# Shaping an antibody interface on a DUF473 protein

The target is a DUF473 domain-containing protein from Archaeoglobi, possibly a single domain of it: MRCYVISGISRYTIEEVLKGNLRTLELRNVVNISSALNAGIGECVFITTAKNVDLSRGVTGIIAEVERKELTTHTMYYSRNDYFEECEMTAVRLKIRPRGVGRIIQVFRKDILSPVEAEVIQLDHFLAR

The starting design is an antibody Fv: VH: EVQLLESGGGLVQPGGSLRLSCAASGFTFSDYRMNWVRQAPGKGLEWVSSISAGGGSTYYADSLKGRFTISRDNSKNTLYLQMNSLRAEDTAVYYCARGKKNAFDIWGQGTLVTVSS VL: QSVLTQPPSASGTPGQRVTISCTGTSSNIGGYNYVSWYQQLPGTAPKLLIYGNEFRASGVPNRFSGSKSGTSASLAISGLRSEDFADYYCGTNDYKKRSTVFGGGTRLEIK

Structure prediction before any mutation:
């Protein structure tokens, strides 16, 4: 199956998704935001601890279906030396329905800024919900 | 209320060009993959092209040989198909279809394209 | 030809059950790709009947059912009615072609 890749996700987050404790990812990395915006409702995403640059055949992760997407913006304040800086940060909140565990068999890259897609095989199935 | 409405079909000479549009309403257009599917008179369905929800990924049937370009404008809720170097075998009804759960759950009424000398 | 093979026609009598087959390959139906089924009434656009191999689309009667096994999928229509006269198409993704593929269609006649 073809999935958009969500990369560089912490092991803690992966474990919370597998336990059923976490169903919404907050994505702030530009590549992950692009993948989330291009993954349509009801389409596959592949969520992995592997960094974007390390995506290759044999990488494992969670296969999930996109349930909902929400674009948000946040104002962040940085303290730096004797002054404060303000910037606006964009995030996508991605609600998912986990389907199982999978492995990458092929990666598809157009360029550095494009969403990364992968062909995956499903190794394990979650109960239908 | 959820609707897809194709337009831009018509009669065109071989080698000509035509641009199809599909106006979407009643749903969040930018959340869904969009597709073009065509049907020649008296024939079956043939998938033509798809574009990802964000517009970053496009796919085409091998038979098109780069003659068609799919695009979308999420600010206008509109899907497009630019058709160049048209041939008689491109004569068909062209459907706009919404992708959901790896199926086409909403279809437009279609727009007829006739390529004839 | 069509990547997915369907019988060109099928028939049944009112109240009976008919099954329409859809045969593919390991790169489409035989993979982890979901099969969908579409009904096209004469002079109309296609309508989704089944998605995800076996789930009925909203408003589709439970006399329509889908299944998948190996490289084949099947649409079953029980309790046939005259309004079931239509063309039926299977569809799925093909990961090698990087495309959606359809069957050639099956014309169902009610006798």
């Amino acid at each position: 199956m073809r999935c958009y890749v969500i990369s560089g996700i912490s092991r803690y987050t992966i474990e919370e998704v597998l336990k059923g404790n976490l169903r919404t990812l907050e994505l702030r990395n530009v590549v992950n935001i692009s993948s989330a915006l291009n993954a349509g409702i009801g389409e596959c995403v592949f969520i992995t601890t592997a960094k974007n640059v390390d995506l290759s055949r044999g990488v494992t992760g969670i296969i999930a279906e996109v349930e909902r997407k929400e674009l948000t913006t946040h104002t962040m304040y940085y303290s730096r030396n004797d002054y404060f800086e303000e910037c606006e940060m964009t995030a996508v909140r991605l609600k998912i329905r986990p389907r199982g565990v999978g492995r990458i068999i092929q990666v598809f890259r157009k360029d550095i800024l494009s969403p990364v897609e992968a062909e995956v095989i499903q190794l394990d199935h979650f109960l239908a919900r | 209320e959820v609707q897809l409405l194709e337009s831009g079909g018509g009669l065109v000479q071989p080698g000509g060009s035509l641009r199809l549009s599909c106006a979407a309403s009643g749903f969040t257009f930018s959340d869904y993959r969009m597709n073009w599917v065509r049907q020649a008179p008296g024939k079956g369905l043939e998938w033509v092209s798809s574009i990802s929800a964000g517009g970053g990924s496009t796919y085409y049937a091998d038979s098109l040989k780069g003659r068609f370009t799919i695009s979308r404008d999420n600010s206008k809720n509109t899907l497009y198909l630019q058709m160049n170097s048209l041939r008689a075998e491109d004569t068909a009804v062209y459907y706009c279809a919404r992708g959901k759960k790896n199926a086409f759950d909403i279809w437009g009424q279609g727009t007829l394209v006739t390529v004839s000398s | 030809q069509s990547v997915l093979t369907q019988p060109p026609s099928a028939s049944g009598t009112p109240g009976q059950r008919v099954t329409i087959s859809c045969t593919g390959t390991s790169s489409n139906i035989g993979g982890y790709n979901y099969v969908s089924w579409y009904q096209q009434l004469p002079g109309t656009a296609p309508k989704l009947l089944i998605y995800g191999n076996e789930f009925r689309a909203s408003g589709v009667p439970n006399r329509f059912s889908g299944s998948k096994s190996g490289t084949s999928a099947s649409l079953a229509i029980s309790g046939l009615r005259s309004e079931d006269f239509a063309d039926y198409y299977c569809g799925t993704n093909d990961y090698k072609k990087r495309s959606t593929v359809f069957g050639g269609g099956t014309r169902l006649e009610i006798k």

All structures and binding changes here are computational predictions, not observations. Antibody residues are numbered sequentially along each chain and prefixed H: (heavy) or L: (light); unprefixed residues are the target's.

Initially, CDR-H2 lies against the helical residues Leu37 and Asn38 and reaches the strand residues Tyr4 and Glu117. CDR-H1 rests on Ile41 in a loop, while H:Arg33 pairs with Glu43. The light chain meets the strands around Met1, Phe108, Glu119 and Gln122. Each candidate is built on the running best and compared with it.

## The heavy chain at Asn38 and Ile41

Problem: H:Ala53 packs against Asn38 and shares a backbone hydrogen bond with it. Is the interaction likely to be reinforced by H:A53D?

Solution: No, it is likely to be badly undermined. No reliable pose emerges, perhaps because a larger, charged side chain cannot fit so near the target's backbone.

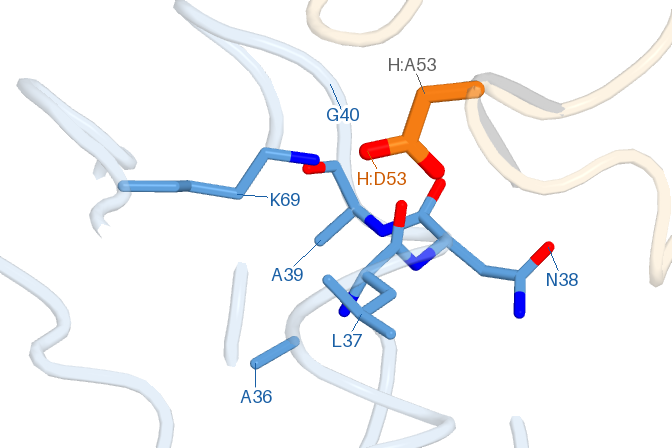
H:A53D overlaid on the earlier pose near Leu37, Asn38 and Ala39, with the old side chain gray, the new one orange and the target blue. Throughout, dashed lines are the polar contacts of just the one model drawn; the description keeps to bonds found in a majority of the models.

Problem: H:Asp31 rests on Ile41, their backbones hydrogen-bonded. Is H:D31T a predicted improvement over the running best?

Solution: No, it is a predicted step backward. Threonine keeps both contacts and also touches Lys69, so contacts alone do not explain it. Losing a negative charge near that lysine may matter.

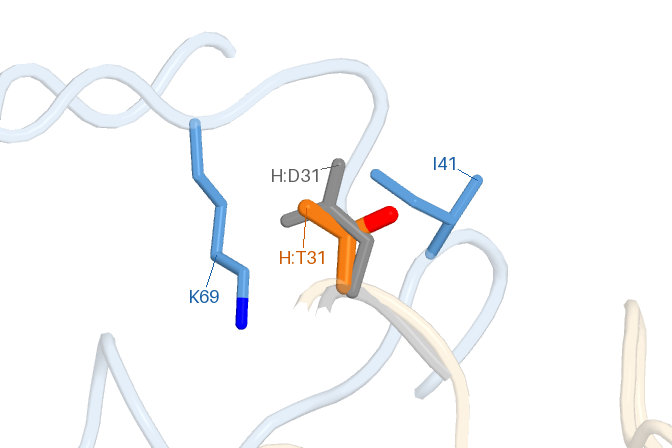
H:D31T beside Ile41 and Lys69.

Problem: The backbone of H:Gly56 hydrogen-bonds to Asn38. How would H:G56A change engagement with the target?

Solution: It is predicted to strengthen engagement and becomes the running best. Alanine keeps that bond, adds a backbone bond to Lys110 and packs against Pro115. Nearby, H:Ser52 meets Tyr4 and H:Ser57 bonds to Glu117. The methyl group probably fills a small gap and steadies the loop.

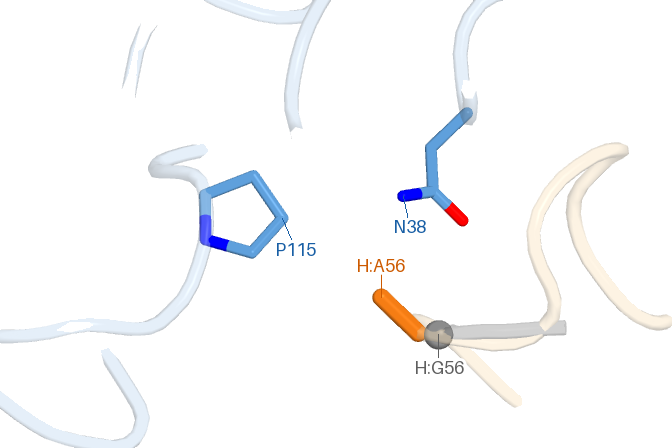
H:G56A with Asn38 and Pro115.

Problem: H:Ser30 only grazes Leu37 and Lys69. Is predicted binding better after H:S30W, or not?

Solution: Not better; the prediction is about the same. Tryptophan lies against Leu37, Lys69 and Leu71, while L:Arg98 loses packing with Arg2. Covering this edge seems to earn little.

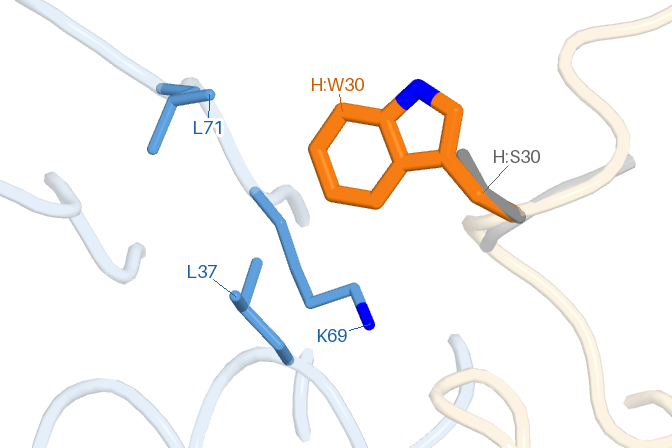
H:S30W beside Leu37, Lys69 and Leu71.

## The strands and the neighboring CDR-H2 site

Problem: H:Lys100 brushes Ile41, and H:Lys101 pairs with Glu65 near the like-charged Arg97. L:Tyr32 skims Met1 and Gln122, and the framework residue L:Tyr51 has no lasting contact. Is the interaction likely to be reinforced by H:K100G + H:K101R + L:Y32D + L:Y51H?

Solution: Yes, likely reinforced, and all four are carried forward. H:Arg101 forms a salt bridge with Glu117, which H:Ser57 releases, and packs against Arg2 despite their shared charge. L:Asp32 touches Met1 and bonds to the Gln122 backbone. H:Gly100 barely reaches Glu43, and L:His51 makes no steady contact. Arginine's broad charged group may suit this acidic patch, but no single mutation can be credited.

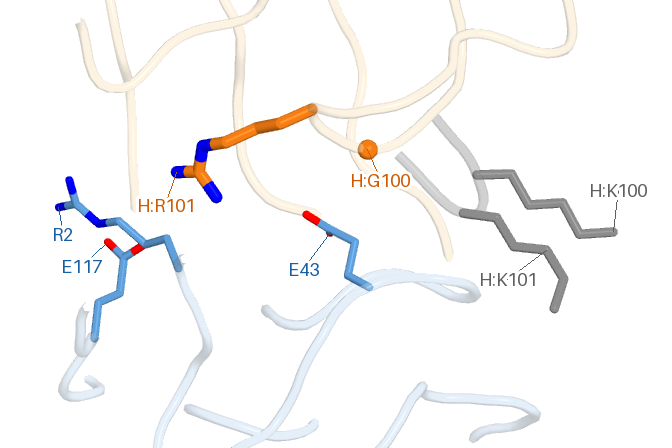
H:K101R + H:K100G near Arg2, Glu43 and Glu117, with the old binder laid onto the new pose.

Problem: H:Ser52 packs against and hydrogen-bonds to Asn38, while H:Ser57 bonds to Tyr4. Is H:S52H + H:S57I a predicted improvement?

Solution: No, it is predicted to be a long step backward, with no dependable pose. Both hydroxyls give way to bulkier groups, so crowding or lost bonds at either position could be responsible.

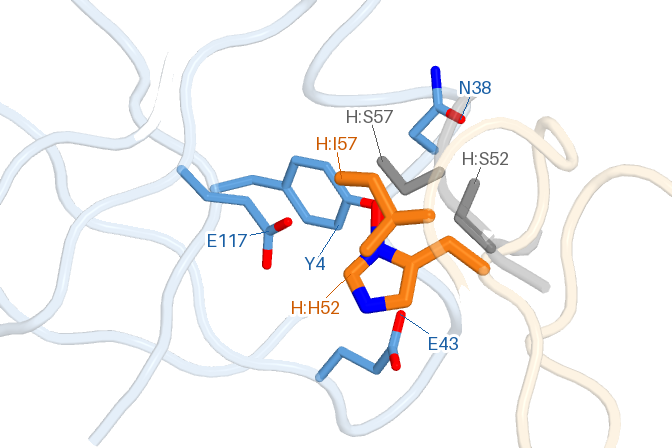
H:S52H + H:S57I near Tyr4, Asn38, Glu43 and Glu117.

Problem: Neither L:Phe55 nor L:Asn93 steadily touches the target. How would L:F55K + L:N93Y change engagement?

Solution: The pair is predicted to strengthen engagement and joins the running best. L:Tyr93 packs against Arg2 and hydrogen-bonds to Glu119, while L:Lys55 sits near the like-charged Arg99. An aromatic ring suits an arginine neighbor, making tyrosine the more plausible contributor, though neither mutation is tried alone.

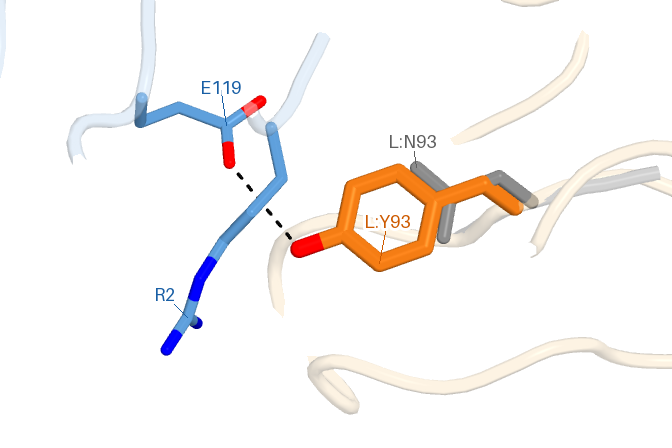
L:N93Y with Arg2 and Glu119.

Problem: H:Ser57 hydrogen-bonds to Tyr4. Is predicted binding better after H:S57Y, or not?

Solution: Not better; the modelled result is roughly unchanged. Tyrosine packs against Tyr4, Asn38, Lys110 and Pro115 and bonds to the Pro115 backbone, perhaps just offsetting serine's lost bond. Since bulk fits here, position 52 becomes the likelier problem in H:S52H + H:S57I.

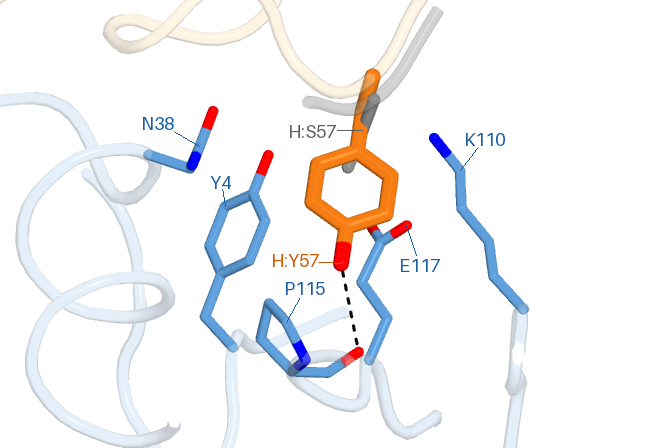
H:S57Y among Tyr4, Asn38, Lys110 and Pro115.

Problem: L:Asn33 lightly touches Met1. Is the interaction likely to be reinforced by L:N33D?

Solution: No, likely left as is. Aspartate packs against Met1, and L:Asp32 and L:Tyr34 gain bonds to Arg99. However, the new charge sits near Glu119, which loses its bond to L:Tyr93. These effects may cancel.

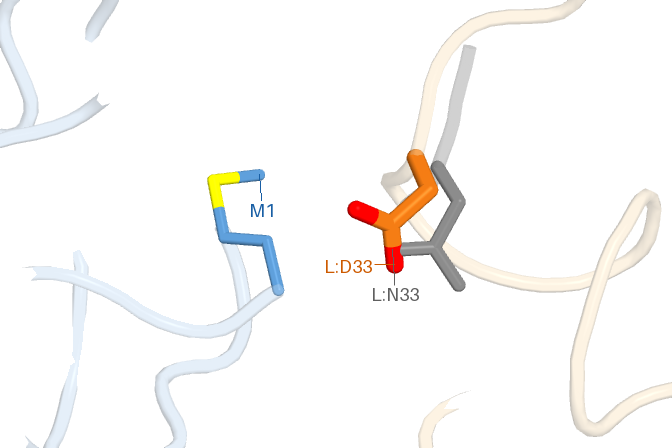
L:N33D beside Met1.

## The heavy-chain loops and CDR-L2

Problem: H:Tyr32 rests on Ile41, and H:Ser52 bonds to Asn38. Is H:Y32F + H:S52G a predicted improvement?

Solution: No, the prediction is far worse, and the pose is uncertain. Phenylalanine keeps the ring, whereas glycine removes the side chain facing Asn38 and may loosen the loop. That points toward position 52 without isolating it.

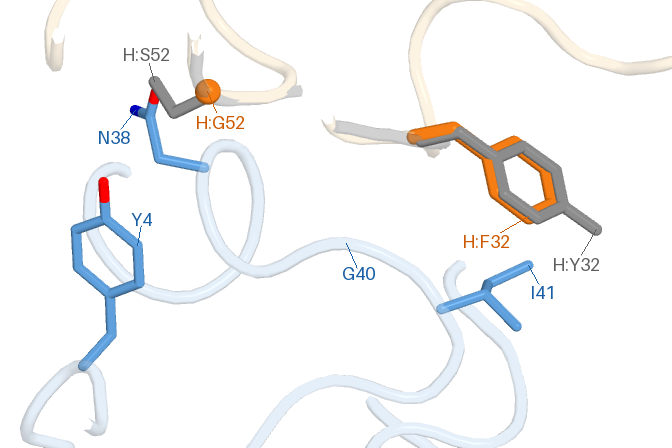
H:Y32F + H:S52G overlaid on the earlier pose near Tyr4, Asn38 and Ile41.

Problem: H:Ala56 touches Pro115 and bonds to Asn38 through its backbone. How would H:A56L change engagement?

Solution: It is expected to leave engagement about the same. Leucine keeps both contacts and adds packing against Asn38. H:Ser57 loses its Tyr4 bond, and L:Tyr93 bonds to Arg2 instead of Glu119. A methyl group apparently suffices.

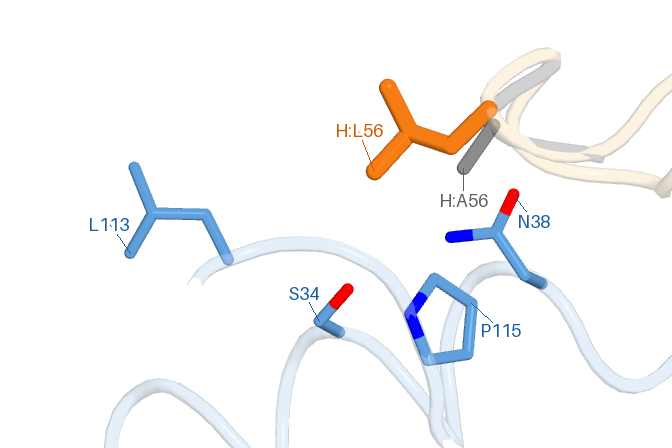
H:A56L near Ser34, Asn38, Leu113 and Pro115.

Problem: L:Glu54 and L:Thr100 have no lasting target contacts. Is predicted binding better after L:E54N + L:T100S, or not?

Solution: Not better; the prediction is essentially unchanged, probably because neither replacement engages the target. Elsewhere, H:Ala56 regains a Lys110 bond, while L:Asp32 loses its Met1 packing and L:Tyr93 its Glu119 bond.

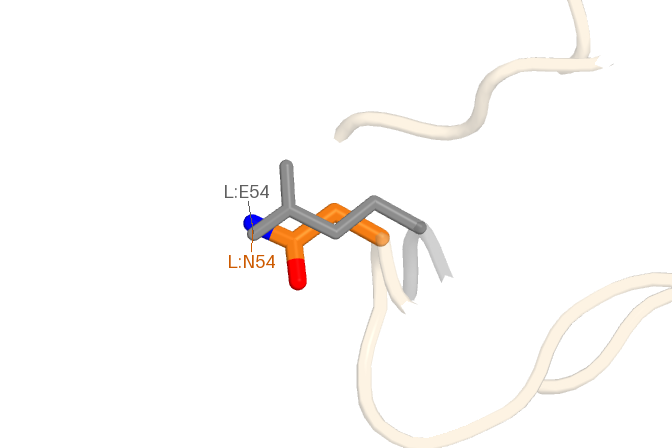
L:E54N, with no target residue close enough to draw.

Problem: H:Ser52 sits against Asn38 and hydrogen-bonds to it. Is the interaction likely to be reinforced by H:S52Y?

Solution: No, it is likely to be severely undermined, with no trustworthy pose. Changing this position alone is enough, presumably because the ring lacks room.

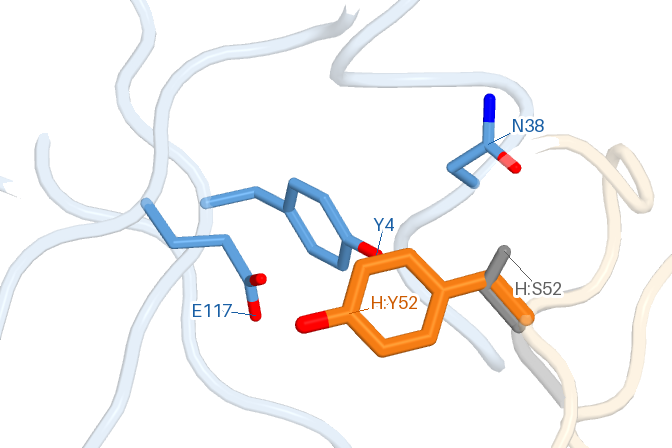
H:S52Y overlaid on the earlier pose near Tyr4, Asn38 and Glu117.

Problem: At the same Asn38 contact, is H:S52N a predicted improvement over the running best?

Solution: No, it is predicted to be on par. Asparagine packs against Asn38 without serine's hydrogen bond. H:Arg33 replaces H:Ser57 in bonding to Tyr4, and L:Tyr93 releases Glu119. Together, the position 52 variants suggest that a compact side chain matters more than that particular bond.

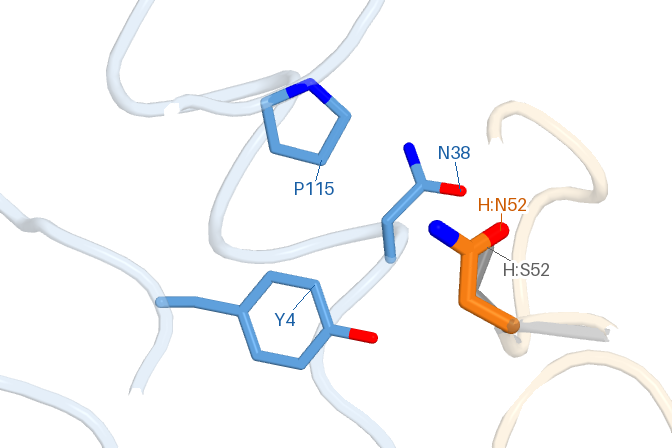
H:S52N with Tyr4, Asn38 and Pro115.

## CDR-L3 and the first loop of each chain

Problem: L:Tyr95 packs against Glu119, and L:Arg98 lies on Phe108 near the like-charged Arg2. How would L:Y95W + L:R98Y change engagement?

Solution: Predicted engagement stays about the same. Each new ring keeps its predecessor's packing partner, and removing the charge near Arg2 brings no net gain. Broad side chains may be fairly interchangeable here.

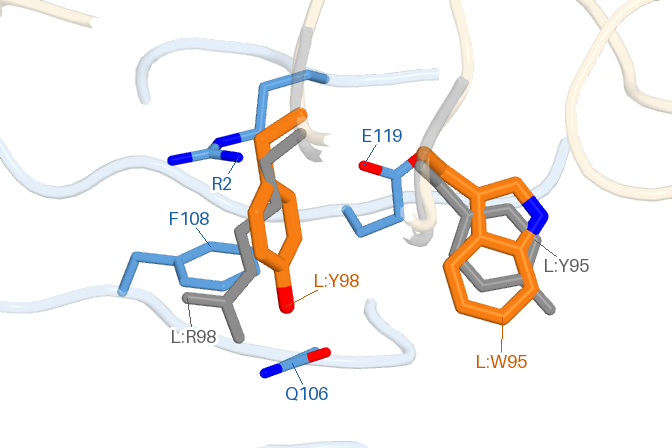
L:Y95W + L:R98Y near Arg2, Phe108 and Glu119.

Problem: H:Tyr32 touches Ile41, and L:Asp32 touches Met1 and bonds to the Gln122 backbone. L:Tyr93 contacts Arg2 and Glu119, and L:Arg98 lies on Phe108. Is predicted binding better after H:Y32F + L:D32L + L:Y93F + L:R98Q, or not?

Solution: Not better; it is predicted to be worse. H:Phe32 still meets Ile41, adding to the suspicion that H:S52G caused the earlier loss of pose. L:Leu32 packs against Ile121 and Gln122 without the backbone bond, and L:Phe93 keeps Arg2 but cannot bond to Glu119. L:Gln98 leaves Phe108 and bonds to Arg2. Lost polar contacts and packing may both contribute, but their effects cannot be separated.

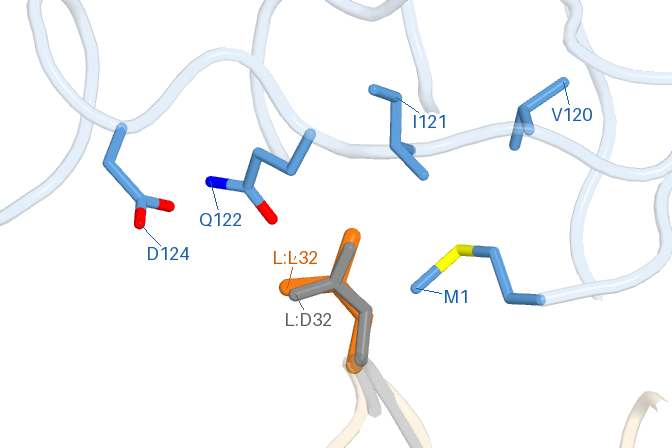
L:D32L near Met1, Ile121 and Gln122.

## The complete interface

The best design carries H:G56A + H:K100G + H:K101R + L:Y32D + L:Y51H + L:F55K + L:N93Y. It has a confident modelled interface and is predicted to bind far better than the start.

Its sequence is: VH: EVQLLESGGGLVQPGGSLRLSCAASGFTFSDYRMNWVRQAPGKGLEWVSSISAGGASTYYADSLKGRFTISRDNSKNTLYLQMNSLRAEDTAVYYCARGGRNAFDIWGQGTLVTVSS VL: QSVLTQPPSASGTPGQRVTISCTGTSSNIGGDNYVSWYQQLPGTAPKLLIHGNEKRASGVPNRFSGSKSGTSASLAISGLRSEDFADYYCGTYDYKKRSTVFGGGTRLEIK

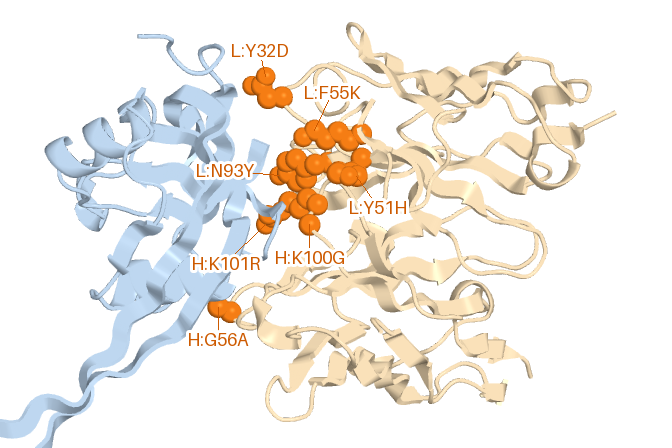
The final complex, with the target pale blue, the binder pale orange and the side chains changed from the start as orange spheres.

The predictions favor a close CDR-H2 fit around Leu37 and Asn38, held largely by backbone hydrogen bonds. They favor serine or asparagine at H:52, alanine at H:53, and alanine or leucine at H:56 against Pro115. At Ile41, they support keeping H:Asp31 and an aromatic H:32.

On the strands, the favored design pairs H:Arg33 with Glu43, and H:Arg101 with both Glu43 and Glu117. It places L:Tyr93 against Arg2, L:Asp32 at the Gln122 backbone, and broad side chains at L:95 and L:98 over Glu119 and Phe108. Support for H:Arg101 and these light-chain choices comes only from combined mutations.

The predictions argue against aspartate at H:53, threonine at H:31, rings or probably glycine at H:52, and stripping several polar contacts at once. Extra bulk at H:30 or H:57 adds contact but no predicted benefit.